Student: The target is N-acetylglutamate synthase from Coriobacteriales.

Target sequence: MDDMTDGITFERVTRTDLDDIVGLAQAAWYSPDGLGDLAAGTLDKAGLDGDEREAAARLLATDEVASYLAESTWGMKALLDGQVVGIILTQGTHASAEASAYWEGVGQQAREAAERLLARAREREERATEPSEPVYLDEARATDEMRAEAGLANQPRVLLLVVGEAARGHGLGRRLLARARDHFSRHGAERYWLVTDTDCDWPFYEHLGLERLAERTGAVADAPERYFVYGGRA

Starting nanobody, numbered sequentially along its chain: EVQLQASGGGLVQPGGSLRLSCAASGITGILPFMSWYRQAPGKQREVVATINLVGYAKYQDSVEGRFTISRDMAKNTVYLQMNSLKPEDTAVYFCNAIKRFHNPREYWGQGTQVTVSS

The predicted pose of the binder on its target:
């Protein structure tokens, strides 16, 4: 059981949490020393100076976080000393059209601002050669195939789980997932699912008792060795 | 729902030009890659050109120098300018987009026919 004396508290995610969630995502996905994250690698080859690169990273993280929020129906945040240090976003049913439209608008504005930065960089100088998109395509196709194989249409799922590096050692991944499971259970779900891969701490899910429902081998250079769909009991 | 609507196909003589466009609607999130594919009668679908978020374009060897891919992020639209068309360019052309860097999803448009008649 969790050590509940470590100063971590949990609260529902609301619209006012956007900036804090974006901060976590920016650090996780676009850190200057985020070796191995292809999104950061793509951005680092855009010809942006340091200030522009950080501004673009925040805008791209905003757009991507907004895309998860547009799909989510429930989220939980972990706080340490008043700072958001982890989040989980889930979908139990389809998000309302109003909630989806709100976040789509947020994302669109961020994307348009990011494009203005990228356009200015293109005007200044020739671009470095960029590897092709095979890794993203490989993951997208593997995920679609696994979802179809496992029969997961319209099943509750985890959309996003991010824990900040400064909060490691508190079991936040486990504690956030437990709260999502309780949420699914209280709303009548028997099962839920998530996707991960061998570039993540995938044994974590098996240690928590989730079942591997499907897997695929990474088919291209730089792809994770394997992709997984896990199912859990709510 | 994301929908990709391709247009601009048609009948053209060898040496002619066409411009394909594909508008994406219902998009939330970054489109790191947008691509054009083609499928000739009796052949497998193959990638023709890809453009990424920062404007880097990559082409199939057989079209490089003749085709140019470009995009307009404000309109969520990708284009393929096809010059010096040859009979072997005859195919149904499909647009493709990948949404998001993390947990990416692939989307396909309906095809548009390009016919280069000798």
């Amino acid at each position: 059981m969790d050590d509940m004396t470590d100063g971590i508290t949990f609260e529902r995610v609301t619209r006012t949490d956007l900036d804090d969630i974006v901060g976590l995502a920016q650090a996780a996905w676009y850190s200057p020393d985020g070796l191995g994250d292809l999104a950061a690698g793509t951005l680092d080859k855009a010809g942006l100076d340091g200030d522009e690169r950080e501004a673009a990273a925040r805008l791209l993280a905003t757009d991507e976080v907004a895309s998860y929020l547009a799909e989510s129906t429930w989220g939980m945040k972990a706080l340490l000393d008043g700072q958001v240090v982890g989040i989980i976003l889930t979908q139990g049913t389809h998000a309302s059209a109003e909630a989806s439209a709100y976040w789509e608008g947020v994302g669109q504005q961020a994307r348009e601002a990011a494009e203005r930065l990228l356009a200015r960089a293109r005007e200044r100088e020739e671009r470095a050669t960029e590897p092709s998109e095979p890794v993203y395509l490989d993951e997208a196709r593997a995920t679609d195939e696994m979802r179809a194989e496992a029969g997961l249409a319209n099943q509750p799922r985890v959309l996003l789980l991010v824990v900040g590096e400064a909060a490691r050692g508190h079991g936040l991944g486990r504690r956030l997932l437990a709260r999502a499971r309780d949420h699914f259970s209280r709303h009548g779900a028997e099962r839920y699912w998530l996707v991960t891969d061998t570039d993540c701490d995938w044994p974590f899910y098996e240690h928590l008792g989730l079942e591997r429902l499907a897997e695929r081998t990474g088919a291209v250079a730089d792809a994770p060795e394997r992709y997984f769909v896990y199912g859990g009991r709510a | 729902e994301v929908q990709l609507q391709a247009s601009g196909g048609g009948l053209v003589q060898p040496g002619g030009s066409l411009r394909l466009s594909c508008a994406a609607s219902g998009i939330t999130g970054i489109l790191p890659f947008m691509s054009w594919y083609r499928q000739a009668p009796g052949k497998q679908r193959e990638v023709v050109a890809t453009i990424n978020l920062v404007g880097y374009a990559k082409y199939q060897d057989s079209v490089e120098g003749r085709f140019t891919i470009s995009r307009d992020m404000a309109k969520n639209t990708v284009y393929l300018q096809m010059n010096s068309l040859k009979p072997e360019d005859t195919a149904v052309y499909f647009c493709n987009a990948i949404k998001r860097f993390h947990n990416p999803r692939e989307y396909w448009g309906q095809g548009t026919q390009v016919t280069v008649s000798s």

Tutor: All structures and binding effects here are computed predictions, not measurements.

Student: The first round is Ile98Arg in the binder's CDR3, where isoleucine rests against the target's Tyr136 and Leu137. Does it help, hurt, or make no difference?

Tutor: It hurts predicted binding badly, and no reliable pose emerges. A long, charged side chain probably suits that hydrophobic patch poorly. The starting design remains the running best.

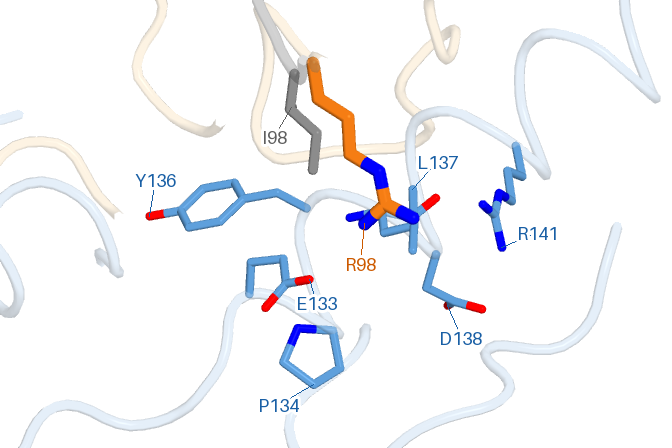
Ile98Arg overlaid on the earlier pose near target Tyr136 and Leu137, with the old side chain gray, the new one orange and target residues blue. Dashes in these pictures mark polar contacts in a single prediction; the text follows the consensus of the predictions, so the two can differ.

Student: What's the verdict on pairing Ile98Arg with Phe101Leu? The binder's Phe101 lies against target Ala39, Thr42 and Tyr136.

Tutor: Unfavourable, with much weaker predicted binding. Again there is no dependable pose. Since Ile98Arg does that alone, the leucine's own effect is unknown.

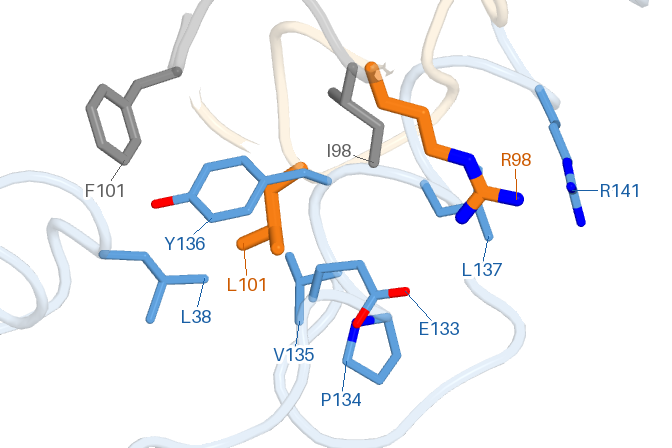
Ile98Arg and Phe101Leu overlaid on the earlier pose near target Leu38, Tyr136 and Leu137.

Student: In CDR1, Gly29 and Ile30 both make backbone hydrogen bonds to target Asp63, and Ile30 also packs against target Leu60 and Asp63. Does Gly29Trp with Ile30Val improve recognition?

Tutor: No, predicted recognition worsens. The nanobody docks differently, with Trp29 grazing target Glu104 and Gln108, and Val30 only brushing that glutamine. The original fit may lack room for tryptophan, though either swap could be responsible.

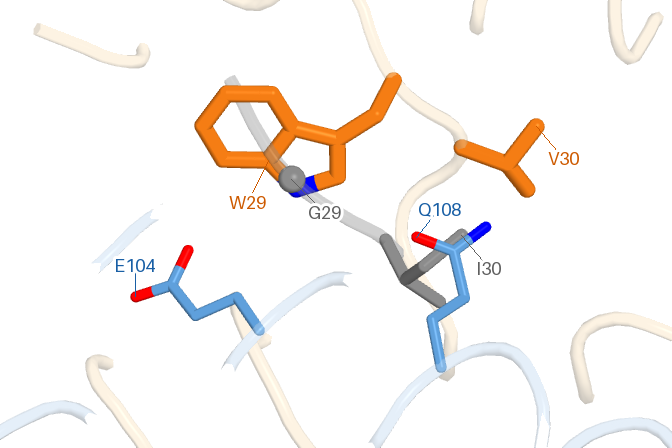
Gly29Trp and Ile30Val near target Glu104 and Gln108, with the old binder overlaid on the variant's pose.

Student: How would you rate Pro104Val? This CDR3 proline sits against target Tyr136, Glu139 and Ala140.

Tutor: It hurts modelled binding severely, leaving no trustworthy pose. Valine is also nonpolar, so the ring's shape or its restraint on the backbone probably matters.

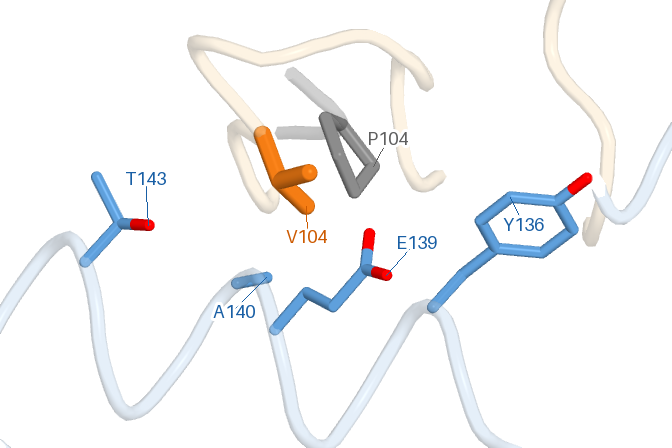
Pro104Val beside target Tyr136, Glu139, Ala140 and Thr143.

Student: What's the verdict on Gly29Arg alone, at the glycine whose backbone bonds to target Asp63?

Tutor: Unfavourable: binding is expected to be far weaker. No convincing pose appears, despite nearby target acids that might attract arginine. Together with the tryptophan variant, this suggests that bulk fits poorly here.

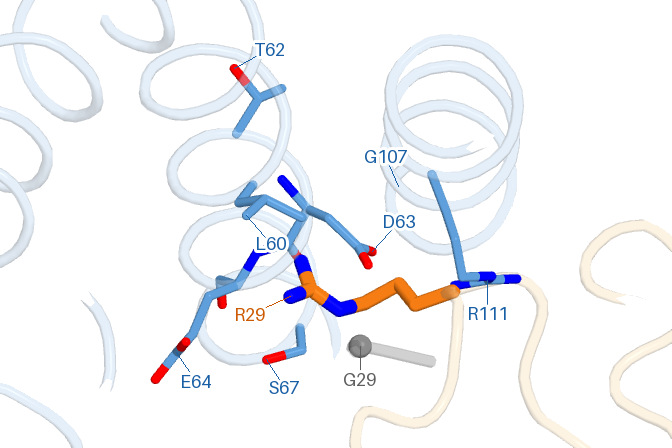
Gly29Arg overlaid on the earlier pose near target Asp63, Glu64 and Ser67.

Student: Does Ile30His improve recognition? It replaces the isoleucine lying against target Leu60 and Asp63.

Tutor: No, predicted recognition worsens greatly, and the binder cannot be placed with confidence. A flat, polar ring is probably a poor partner for the target's leucine. The starting design is still the running best.

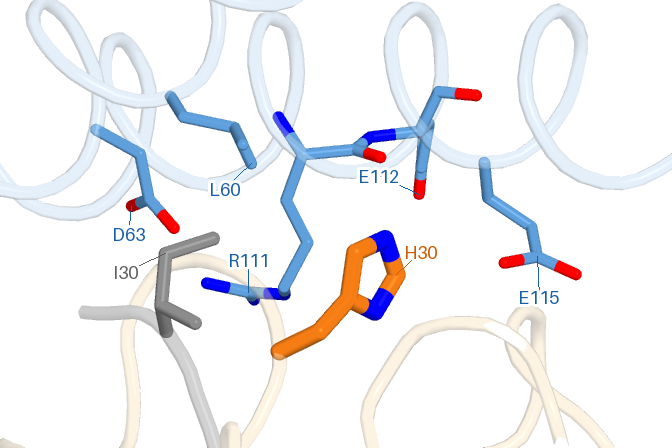
Ile30His overlaid on the earlier pose near target Leu60, Asp63 and Arg111.

Student: Rate Asn52Asp with Arg100Ser. Asn52 in CDR2 brushes target Glu130, while Arg100 in CDR3 leans on target Glu64 and Tyr68 and forms a salt bridge with Glu71.

Tutor: The pair helps predicted binding and becomes the running best. Asp52 forms a salt bridge with target Lys45, and Ser100 just grazes target Glu64. The pose shifts: Ile30 reaches target Arg111 and Phe33 reaches target Leu38 and Val135, while Gly29 loses its backbone bond. The new charge pair or the room freed by serine may help, but neither swap can take sole credit.

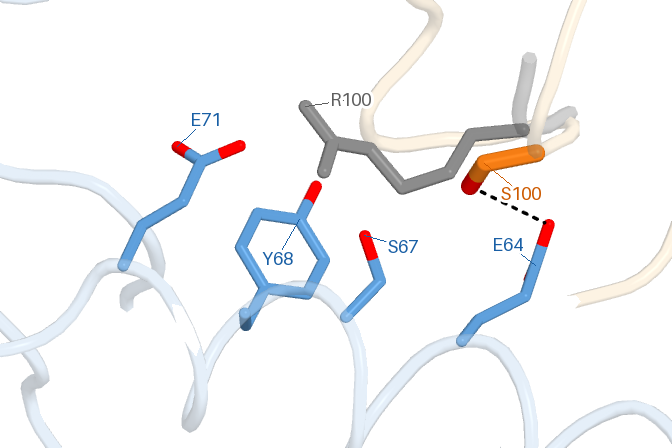
Arg100Ser beside target Glu64, Ser67, Tyr68 and Glu71.

Student: With those two carried forward, what's the verdict on Leu53Gly? This CDR2 leucine nestles against target Leu60 and Leu118.

Tutor: Unfavourable, with a large predicted loss of binding. There is no reliable pose. Glycine removes the side chain spanning two target leucines, which probably costs hydrophobic packing and loosens the loop.

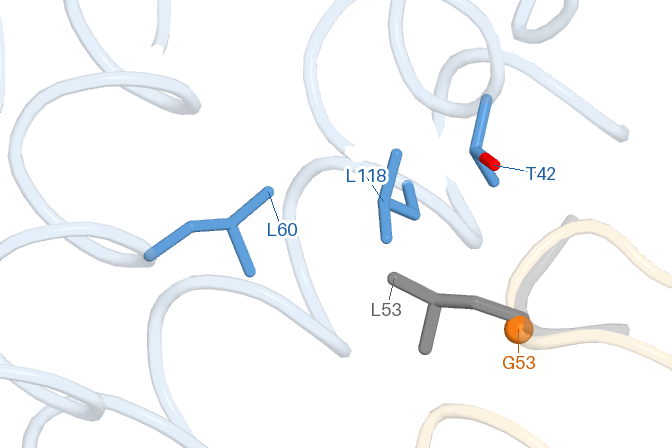
Leu53Gly overlaid on the earlier pose near target Thr42, Leu60 and Leu118.

Student: In the running best, Ile98 only skims target Leu137. Does Ile98Pro improve recognition?

Tutor: No, modelled recognition is far worse. Pro98 does pack against target Leu137, and the binder's Thr28 gains hydrogen bonds, but Ile30 loses its hold on target Leu60 and Asp63. Proline may distort the base of CDR3, with effects reaching CDR1. Given the arginine result, this position seems to need both a nonpolar side chain and an ordinary backbone.

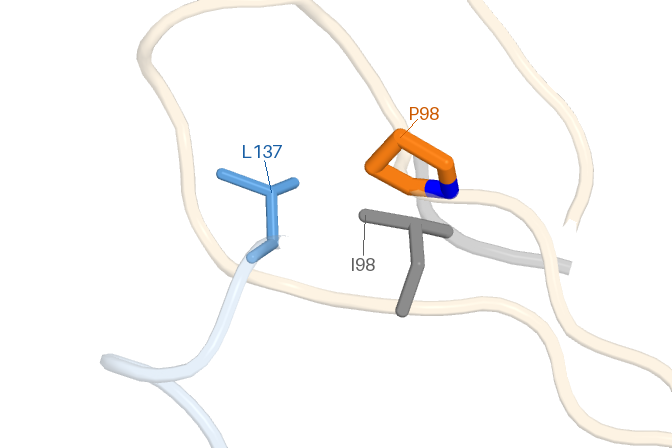
Ile98Pro beside target Leu137.

Student: Does Asn103Ile help, hurt, or neither? This CDR3 asparagine hydrogen-bonds to target Ser67 and Glu71 and rests on Tyr68.

Tutor: It hurts predicted binding greatly. The pose shifts, and Ile103 meets target Val195 instead. Its side chain cannot hydrogen-bond, and the new nonpolar contact apparently fails to compensate.

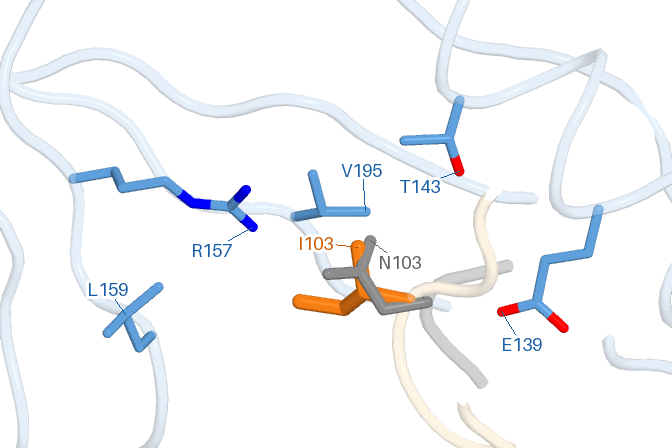
Asn103Ile near target Thr143, Arg157 and Val195, with the old binder overlaid on the variant's pose.

Student: What's the verdict on His102Val? The binder's histidine packs against target Trp29 and Glu64, hydrogen-bonds to Asp37 and Glu64, and has backbone bonds with Glu64 and Tyr68.

Tutor: Unfavourable: computed binding is much weaker. In a shifted pose, Val102 keeps only the contact with target Trp29 and the backbone bond with Glu64. Histidine probably suits this acidic site because it can both pack and donate side-chain hydrogen bonds.

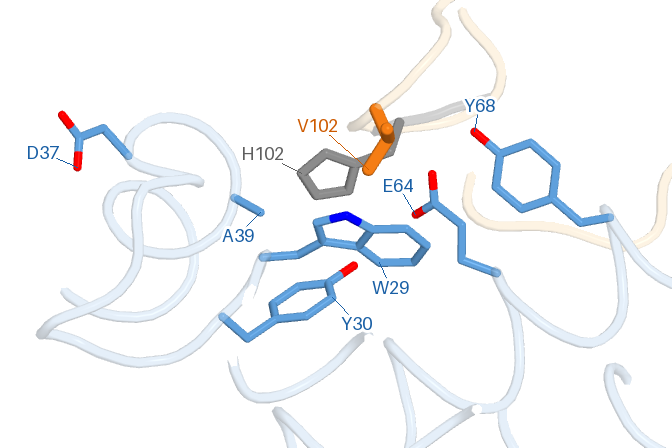
His102Val among target Trp29, Asp37, Glu64 and Tyr68.

Student: Phe33 in CDR1 contacts target Leu38, Val135, Tyr136 and Leu137. Does Phe33Asp improve recognition?

Tutor: Yes, predicted recognition improves, and the swap joins Asn52Asp and Arg100Ser in the running best. Asp33 merely brushes target Tyr136. Elsewhere, Pro32 gains contact with target Tyr136, Tyr56 with target Thr129, and Met73 with target Arg111, while other contacts go, including Leu53's with target Leu118. These changes don't clearly explain why giving up so much hydrophobic packing helps.

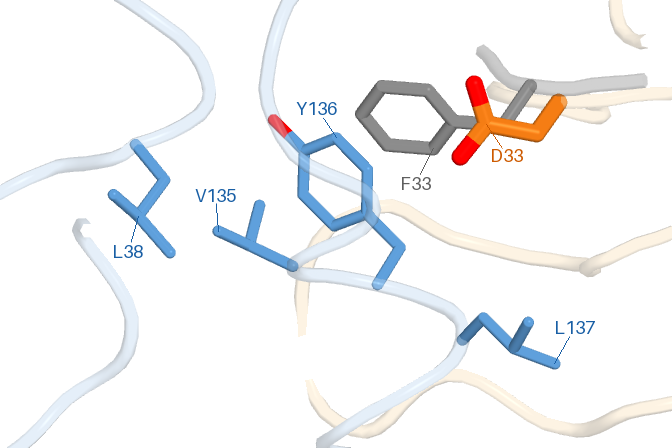
Phe33Asp beside target Leu38, Val135, Tyr136 and Leu137.

Student: Rate Leu53Ile with Tyr56Gln, both in CDR2. Leu53 now rests on target Leu60, and Tyr56 on target Arg127, Thr129 and Pro131.

Tutor: They hurt predicted binding, so neither is kept. Ile53 makes only glancing contact with target Thr42, Leu118 and Arg122, while Gln56 lies against target Lys45 and hydrogen-bonds to it. The lost packing may outweigh that bond, but this round doesn't separate the swaps.

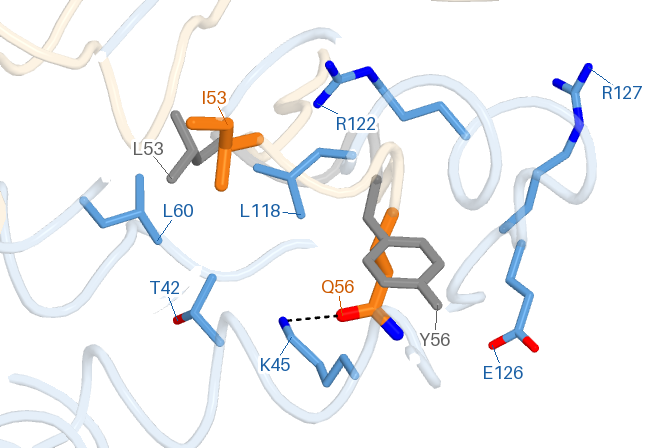
Leu53Ile and Tyr56Gln near target Lys45, Leu60, Leu118 and Arg127.

Student: What's the verdict on Ala57Ser? This CDR2 alanine has no consistent contact with the target.

Tutor: Neutral. Predicted binding is about the same, and the running best stands. Serine finds no lasting partner either, which probably explains why its hydroxyl matters little.

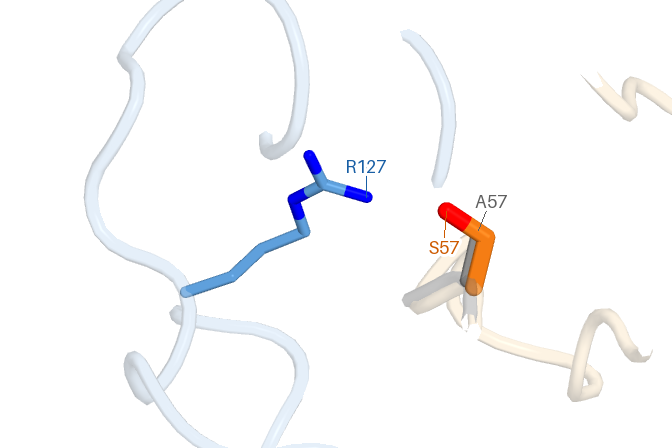
Ala57Ser shown with target Arg127.

Student: Which design is best overall?

Tutor: The one carrying Phe33Asp, Asn52Asp and Arg100Ser, which is predicted to bind far better than the start.

Its sequence: EVQLQASGGGLVQPGGSLRLSCAASGITGILPDMSWYRQAPGKQREVVATIDLVGYAKYQDSVEGRFTISRDMAKNTVYLQMNSLKPEDTAVYFCNAIKSFHNPREYWGQGTQVTVSS

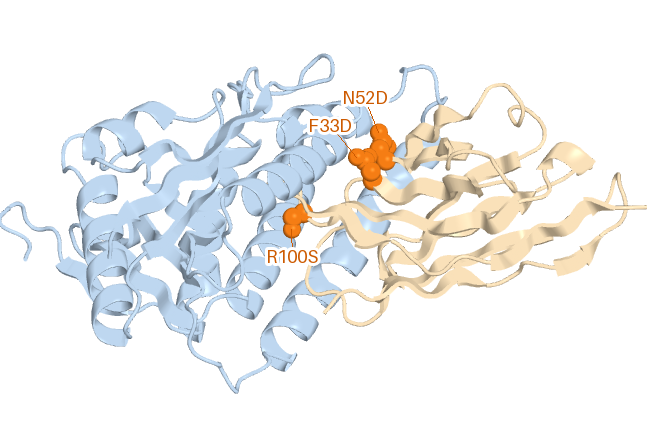
The whole final complex, with the target pale blue, the binder pale orange and side chains that differ from the start as orange spheres.

Student: What does this target want from a binder?

Tutor: In CDR3, the predictions favor nonpolar Ile98, Phe101 and Pro104 around target Tyr136, and a hydrogen-bonding His102 beside target Asp37 and Glu64. Lys99 pairs with target Glu71 and Glu106 with target Arg141, though no round probes those salt bridges. In CDR1 and CDR2, they favor aliphatic Ile30 and Leu53 against target Leu60, with Tyr56's ring on the target loop around Thr129.

They also favor aspartate over phenylalanine at binder position 33, Asp52 together with Ser100, and polar Asn103 over isoleucine, although neither Asp52 nor Asn103 is among the final model's main contacts.

They argue against bulk at binder position 29, histidine at 30, glycine at 53, arginine or proline at 98, and valine at 102 or 104.